# Point mutations in a nanobody designed against ubiquitin-related modifier 1

The target is ubiquitin-related modifier 1 from Pucciniales.

Target sequence: MAEDDGQETVRTTESISEGQDLIDLKVEFGGGLETLFSNQNSLKIQLPKPHTIRHLVSLLSPQVRPQKSMSLFCSPGPEWDVKPGILPLVNDEDWELLEPSGMHALLKHGDNVMFISTLHGG

Starting nanobody (VHH), numbered sequentially along the chain: EVQLVESGGGLVQPGGSLTLSCAASGFTISEYDMAWYRQAPGKKRELVAGIALFGGKYYMDSVKGRFTISRDNAKNSVYLQMNSLRAEDTAVYYCAAVDLGPSGKAYWGQGTLVTVSS

Modelled complex:
């Protein structure tokens, strides 16, 4: 009984917004950014609406340790811009190649979002 | 129909306190990042304090420990408690509601003037 997904998406869209607005994301860190997140290479995040990278960054910001180092990850709200030298990838695609792009990029349930520092070693 | 209305500004001596209020109508603040900005004469508008959709609070460095932002979703209102006021806090204070969705739409109030002077 796996055929209900196609028909279900049309009908459940109207009801999902009321009770199931959360999406599950795998969030990964690279290039040394994991040191800002207690050396965790990945986190599982449940993101409520709106499902944008900006909202994800806002949810990640209180998890930075020490908290005063948040400025190494993002600007304060409500902009929540990632700092220069940090590249978000959504399912291995550069966030600037998405539509909509950048901070406005939309995420889906099951997406993998990687924040990687692109600073050169030398 | 959508409005943010600030109140509580006024003239206060250095070291004094004020509470700013921001009442929203036409939308529900519980769905937005809420923030206070200020703009002094001849300066760019700057973020003062914000409260994230899920409750995290953030402040510019010069106001940390002196200002406290809070949100009352039942009253559809946001507050800024301003203590130990200084002359450099003199500005027009604006309330903003920012949608973190793809549009990035923001609603702004008209502002309330705070003057800190002897």
């Amino acid at each position: 009984m796996a055929e209900d997904d196609g028909q279900e998406t049309v009908r459940t869209t109207e009801s999902i917004s009321e009770g199931q607005d959360l999406i599950d994301l795998k969030v990964e860190f690279g290039g040394g950014l994991e040191t800002l997140f207690s050396n965790q290479n990945s986190l599982k995040i449940q993101l409520p609406k709106p499902h944008t990278i900006r909202h994800l960054v806002s949810l990640l910001s209180p998890q930075v340790r020490p908290q005063k180092s948040m400025s190494l990850f993002c600007s304060p709200g409500p902009e929540w811009d990632v700092k220069p030298g940090i590249l978000p990838l959504v399912n291995d695609e550069d966030w600037e190649l998405l539509e909509p792009s950048g901070m406005h990029a939309l995420l889906k349930h099951g997406d993998n979002v990687m924040f990687i520092s692109t600073l050169h070693g030398g | 129909e959508v409005q943010l209305v600030e109140s509580g500004g006024g003239l206060v001596q250095p070291g004094g306190s004020l509470t700013l209020s921001c009442a929203a109508s036409g939308f529900t603040i519980s769905e937005y990042d809420m923030a206070w900005y200020r703009q002094a004469p001849g300066k760019k508008r700057e973020l003062v304090a914000g409260i994230a959709l899920f409750g995290g609070k953030y402040y510019m460095d010069s106001v940390k420990g002196r200002f406290t932002i809070s949100r009352d979703n039942a009253k559809n209102s946001v507050y800024l408690q301003m203590n130990s006021l200084r002359a450099e806090d003199t500005a027009v204070y604006y309330c903003a509601a920012v949608d973190l969705g793809p549009s990035g739409k923001a609603y702004w109030g008209q502002g309330t003037l705070v003057t800190v002077s002897s």

All structures and all effects on binding described here come from computation, and none has been measured by experiment.

## 1. Gly101Ala

With Gly101Ala in CDR3, the binder is predicted to bind the target more loosely than the starting design. Binder Gly101 only grazes target Pro50, Thr52 and His104, and the alanine variant cannot be placed reliably on the target. Glycine may be needed because space is tight, or because the loop adopts a backbone shape that other residues tolerate poorly. The starting design remains the running best.

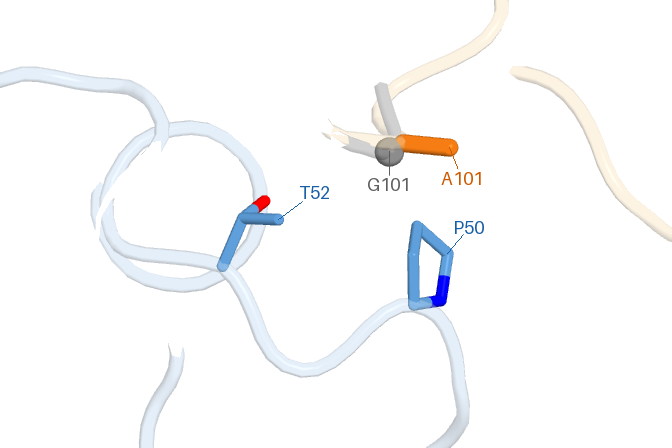
Gly101Ala, with the old residue in gray, the new side chain in orange, and target Pro50 and Thr52 in blue. Throughout, dashed lines are the polar contacts of just the one model drawn; only those that persist from model to model count as bonds in the text.

## 2. Phe54Thr

Phe54Thr in CDR2 is expected to render the binder less potent at binding the target. The phenylalanine ring rests against Leu59 in a target helix, whereas the threonine variant yields no dependable model of the complex. A short, partly polar side chain probably cannot reach and cover this leucine. The mutation is not kept.

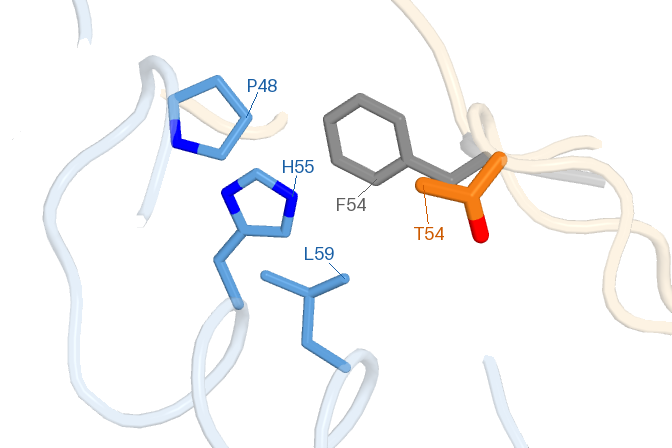
Phe54Thr, laid onto the earlier design's pose, with target Pro48, His55 and Leu59.

## 3. Leu100Asn

For Leu100Asn in CDR3, predicted binding deteriorates relative to the running best. Binder Leu100 hydrogen-bonds through its backbone to target Thr52 and nestles against target Arg54, His55 and Trp80. The variant's placement is uncertain. Asparagine is close to leucine in size, which suggests that its polar amide is a poor substitute for hydrocarbon beside these rings. Leucine stays.

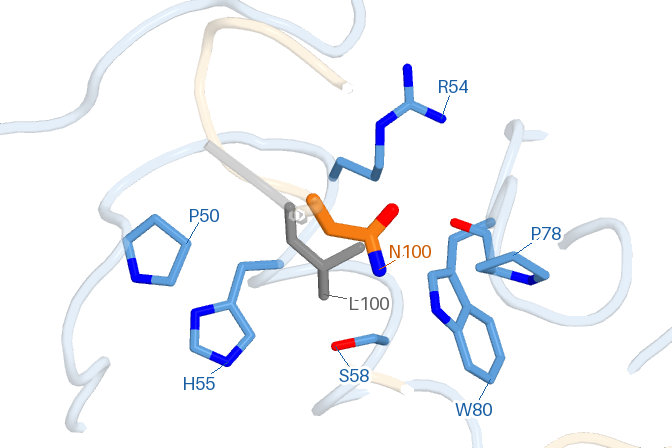
Leu100Asn, laid onto the earlier design's pose, with target Pro50, Arg54, His55, Ser58, Pro78 and Trp80.

## 4. Leu53Ile

Given Leu53Ile in CDR2, modelled binding to the target rises sharply. Both isomers lie against target His55. Elsewhere, target Pro78 loses its contact with binder framework residue Tyr37 and gains one with binder Tyr58 in CDR2. Isoleucine branches closer to the backbone and may settle the loop in a better-fitting position, although the contacts alone do not explain so large a gain. This design becomes the running best.

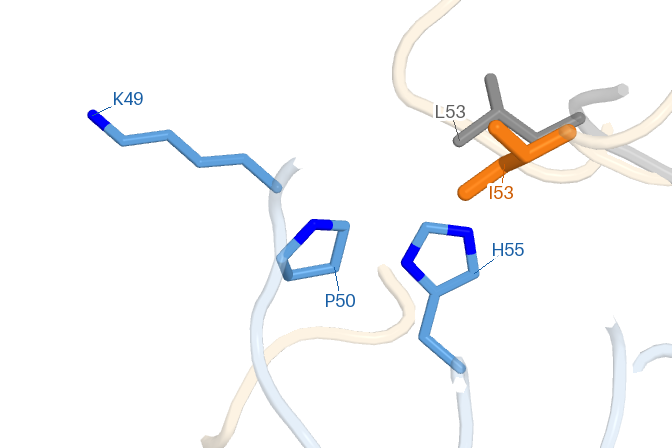
Leu53Ile, with target Lys49, Pro50 and His55.

## 5. Asp33Glu

Computed against the running best, Asp33Glu in CDR1 is strongly negative for binding. Binder Asp33 sits against target Pro78 and hydrogen-bonds to target Trp80, both in one loop. With glutamate, no trustworthy arrangement of the complex emerges. Since the charge is unchanged, the likely problem is length: an extra methylene would carry the carboxylate past its position beside the indole NH. Aspartate is retained.

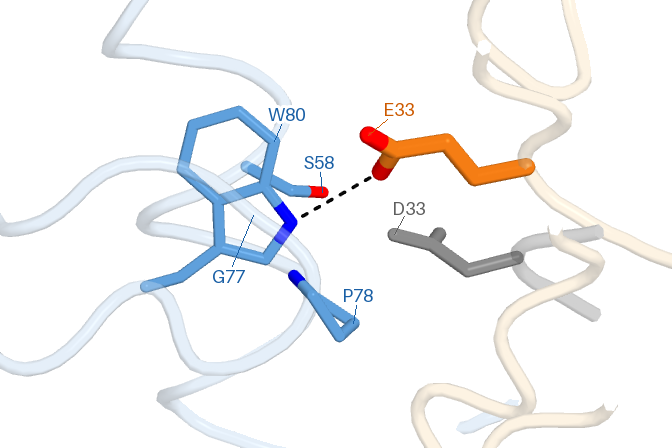
Asp33Glu, with target Ser58, Gly77, Pro78 and Trp80.

## 6. Phe54Tyr

With Phe54Tyr in CDR2, the binder is predicted to bind the target more tightly. In the running best, binder Phe54 contacts target Ser58, Leu59, Pro62 and Trp80. Tyrosine keeps the helix contacts at Ser58, Leu59 and Pro62 but gives up Trp80. No new hydrogen bond appears, so the source of the gain is unclear; the hydroxyl may simply suit a partly exposed ring edge. Tyr54 is carried forward with Ile53.

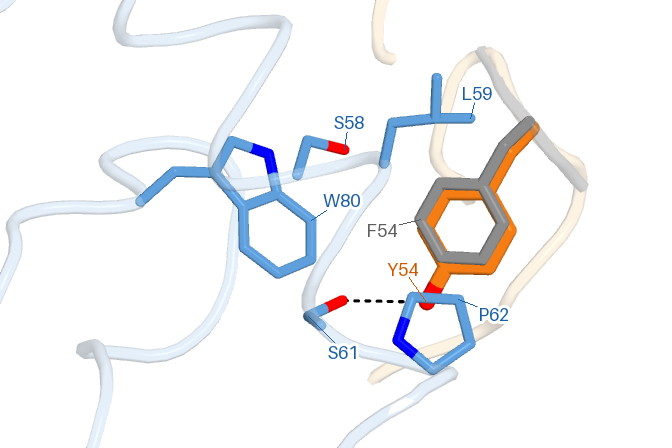
Phe54Tyr, with target Ser58, Leu59, Ser61, Pro62 and Trp80.

## 7. Leu100Gln

Leu100Gln in CDR3 is expected to render the binder far less potent at binding the target. The leucine still fits against target Arg54, His55 and Trp80, with its backbone bonded to target Thr52, while the glutamine variant finds no well-defined binding position. Glutamine reaches further than asparagine, so short reach alone seems unlikely to explain why amides fare badly here. The running best is unchanged.

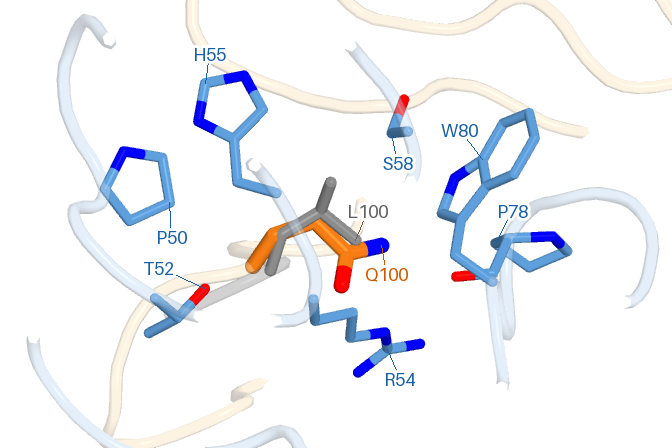
Leu100Gln, laid onto the earlier design's pose, with target Pro50, Thr52, Arg54, His55, Ser58, Pro78 and Trp80.

## 8. Ala52Gly

For Ala52Gly in CDR2, predicted binding deteriorates greatly. Binder Ala52 lightly brushes target Ser58 and Trp80, and glycine keeps only a faint contact with Trp80. Binder Tyr54 leaves target Pro62 to lie against and hydrogen-bond with target His55. Binder Tyr58 gains target Pro76, while binder Leu47 loses target Pro78. The alanine methyl may therefore matter mainly by holding CDR2 in shape, and it is kept.

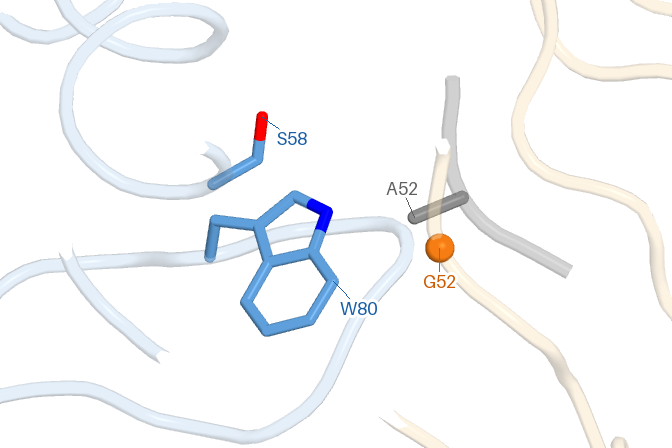
Ala52Gly, with target Ser58 and Trp80.

## 9. Asp33Trp

Given Asp33Trp in CDR1, modelled binding drops steeply. The variant cannot be positioned with confidence, so its contacts are unknown. Tryptophan cannot accept the hydrogen bond that aspartate receives from target Trp80, and its bulk probably crowds the loop around target Pro78. The mutation is discarded.

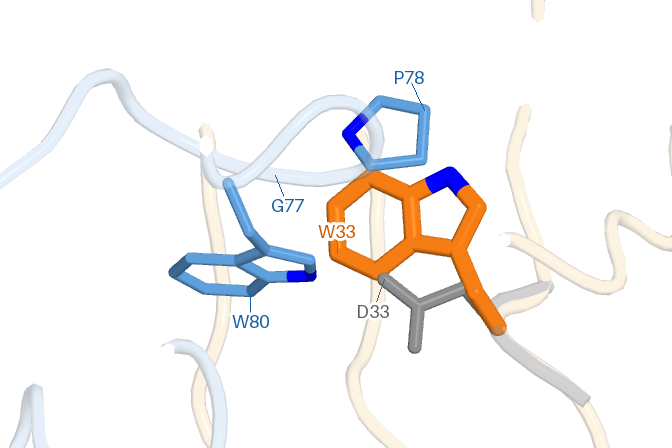
Asp33Trp, laid onto the earlier design's pose, with target Gly77, Pro78 and Trp80.

## 10. Ala52Ser

The computed outcome of Ala52Ser in CDR2 is strongly negative for binding. Serine presses more closely on target Trp80 than alanine does, but binder Asp33 loses its packing against target Pro78. As with glycine, binder Tyr54 trades target Pro62 for contact and a hydrogen bond with target His55, and binder Tyr58 reaches target Pro76. A smaller and a larger residue thus cause similar rearrangements, suggesting that alanine sets the local geometry and that the new contacts do not compensate for disturbing it. Alanine stays.

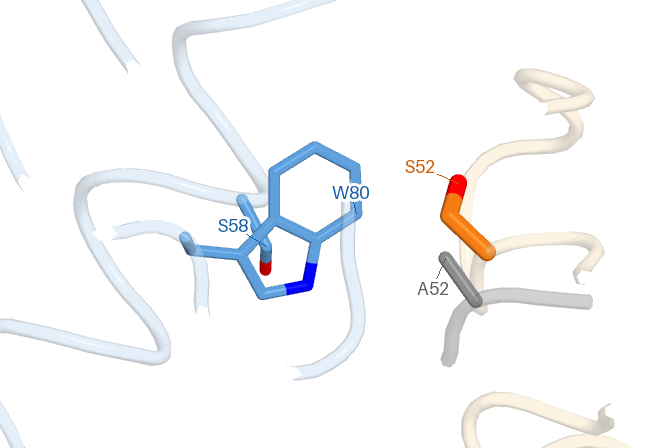
Ala52Ser, with target Ser58 and Trp80.

## 11. Gly101Tyr

With Gly101Tyr in CDR3, the binder is predicted to bind the target much more loosely. Glycine skims target Pro50, Thr52 and His104, and the tyrosine variant gives no reliable complex. Together with the alanine result, this suggests that the loop cannot easily accommodate a side chain at this point. Glycine is retained.

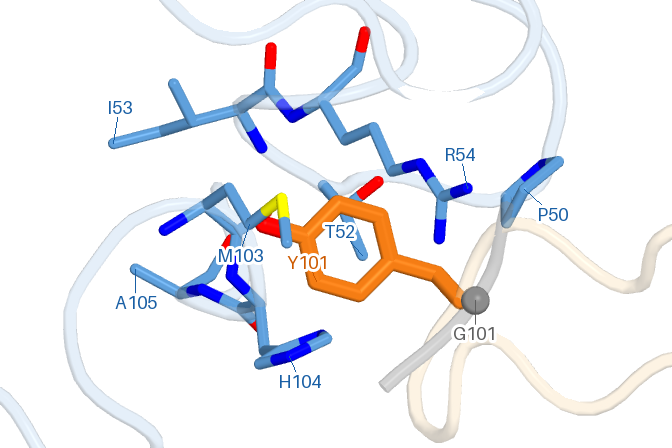
Gly101Tyr, laid onto the earlier design's pose, with target Pro50, Thr52, Ile53, Arg54, Met103, His104 and Ala105.

## 12. Asp33Val

Asp33Val in CDR1 is expected to render the binder far less potent at binding the target. How the variant sits on the target is unresolved. Valine is compact and could in principle rest on target Pro78 as aspartate does, but its side chain cannot hydrogen-bond to target Trp80. The glutamate, tryptophan and valine results all fit a need for a short hydrogen-bond acceptor. The running best stands.

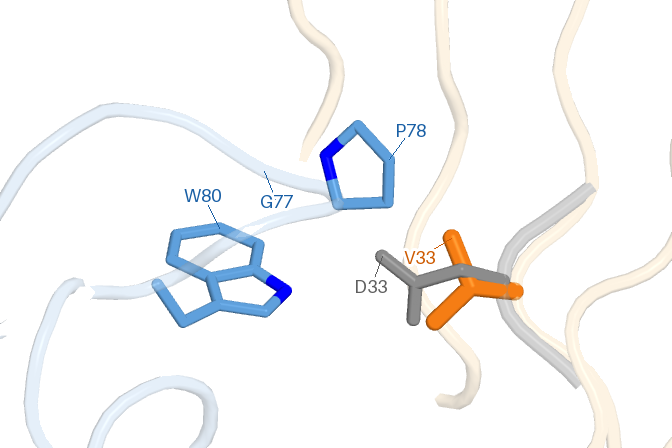
Asp33Val, laid onto the earlier design's pose, with target Gly77, Pro78 and Trp80.

## 13. Gly104Tyr

For Gly104Tyr in CDR3, predicted binding improves relative to the running best. Binder Gly104 makes only marginal contact with target Arg54 and His104. Tyrosine lies against target Arg54 and Pro78 and hydrogen-bonds to the backbone of target Pro78 and Glu79. It appears to fill open space between helix and loop, with the ring supplying surface and the hydroxyl a polar anchor. Tyr104 joins Ile53 and Tyr54 in the running best.

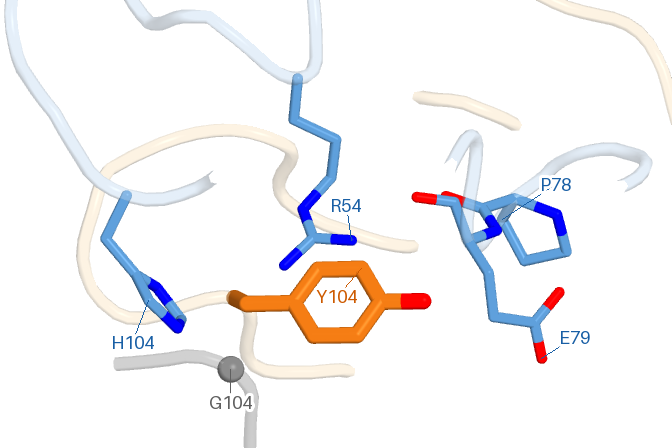
Gly104Tyr, with target Arg54, Pro78, Glu79 and His104.

## 14. Leu100Gln

Given Leu100Gln, now in a binder carrying Tyr104, modelled binding drops sharply. Glutamine keeps the backbone hydrogen bond to target Thr52 and the contact with target Arg54, and adds a hydrogen bond to the backbone of target Pro78. However, it loses leucine's packing against target His55 and Trp80, the binder shifts, and binder Tyr104 no longer rests on target Pro78. The added polar bond apparently cannot repay the lost nonpolar contact. Leucine is kept.

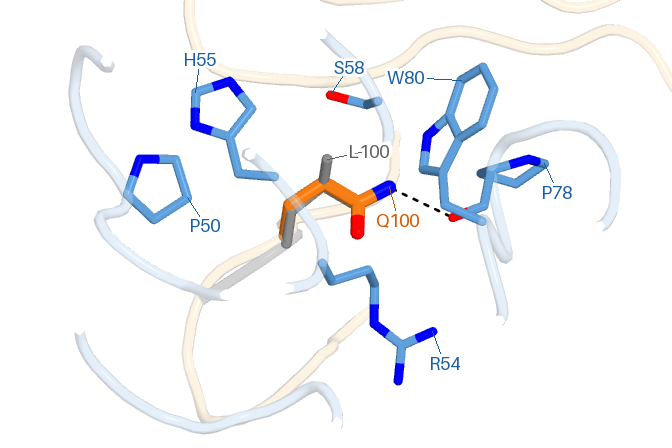
Leu100Gln, with target Pro50, Arg54, His55, Ser58, Pro78 and Trp80.

## 15. Leu100Phe

Computed against the running best, Leu100Phe in CDR3 is strongly negative for binding. Phenylalanine retains leucine's target partners, Thr52, Arg54, His55 and Trp80, and also reaches target Pro50 and Ser58, but the binder adopts a different pose. The larger ring may fit only by displacing the rest of the interface, so hydrophobicity alone does not seem sufficient here. The mutation is not carried forward.

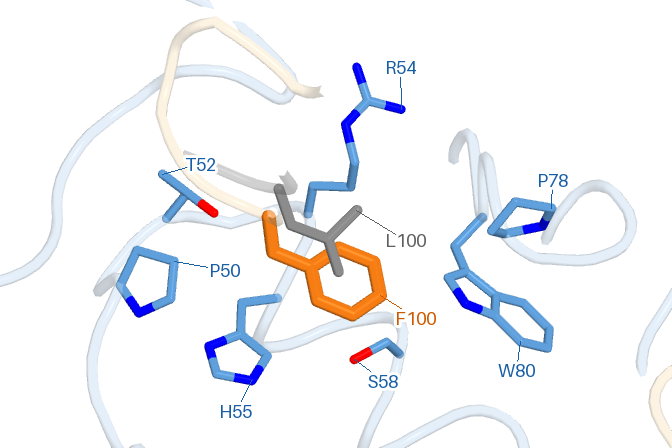
Leu100Phe, with target Pro50, Thr52, Arg54, His55, Ser58, Pro78 and Trp80.

## 16. Ser30Ile

With Ser30Ile in CDR1, the binder is predicted to bind the target about as well as the running best. Neither serine nor isoleucine makes a persistent contact with the target, which probably explains why exchanging a polar side chain for a hydrophobic one matters little. Serine remains.

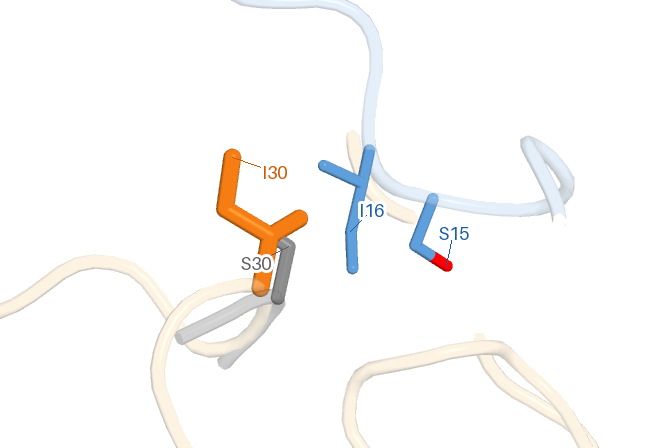
Ser30Ile, with target Ser15 and Ile16.

## Overall best design and target preferences

The overall best is design 13, Leu53Ile/Phe54Tyr/Gly104Tyr. It is predicted to bind far better than the starting design, and its interface is modelled with confidence.

Final sequence: EVQLVESGGGLVQPGGSLTLSCAASGFTISEYDMAWYRQAPGKKRELVAGIAIYGGKYYMDSVKGRFTISRDNAKNSVYLQMNSLRAEDTAVYYCAAVDLGPSYKAYWGQGTLVTVSS

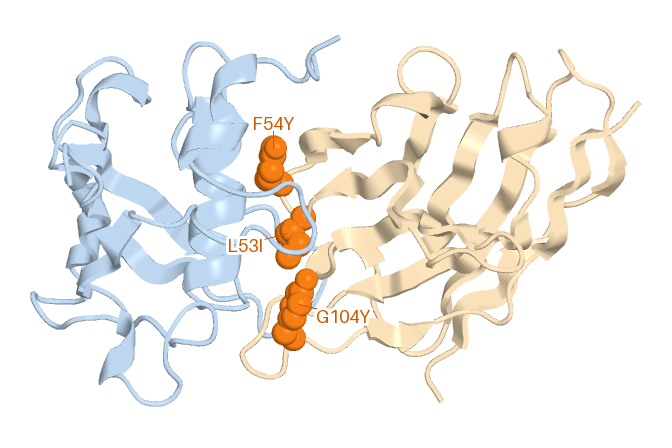
The whole final complex, with the target in pale blue, the binder in pale orange, and the Leu53Ile/Phe54Tyr/Gly104Tyr side chains as orange spheres.

The predictions favor a binder that grips both the target's helical surface from Arg54 to Pro62 and its loop from Gly77 to Trp80. Binder Leu100 bridges the two, and this position prefers a medium-sized aliphatic side chain to an amide or a phenyl ring. Binder Tyr104 forms another bridge, pairing an aromatic ring with hydrogen bonds to the loop backbone.

On the target loop, the predictions favor the short carboxylate of binder Asp33 beside target Trp80, while binder Leu47, Tyr58 and Val98 surround target Pro78. On the helical surface, they favor β-branched binder Ile53 against target His55 and an aromatic residue at binder position 54, preferably tyrosine, against target Ser58, Leu59 and Pro62. Binder Pro102 contacts target Thr52 and Leu106 and bonds through its backbone to target His104, although it is not varied here, and neither are binder positions 47, 58 and 98.

The predictions also favor keeping binder Ala52 and Gly101, which make little contact yet tolerate none of the replacements tried. They disfavor a longer or nonpolar side chain at binder position 33, a polar or bulkier one at position 100, and extra contacts gained at the cost of displacing the existing packing.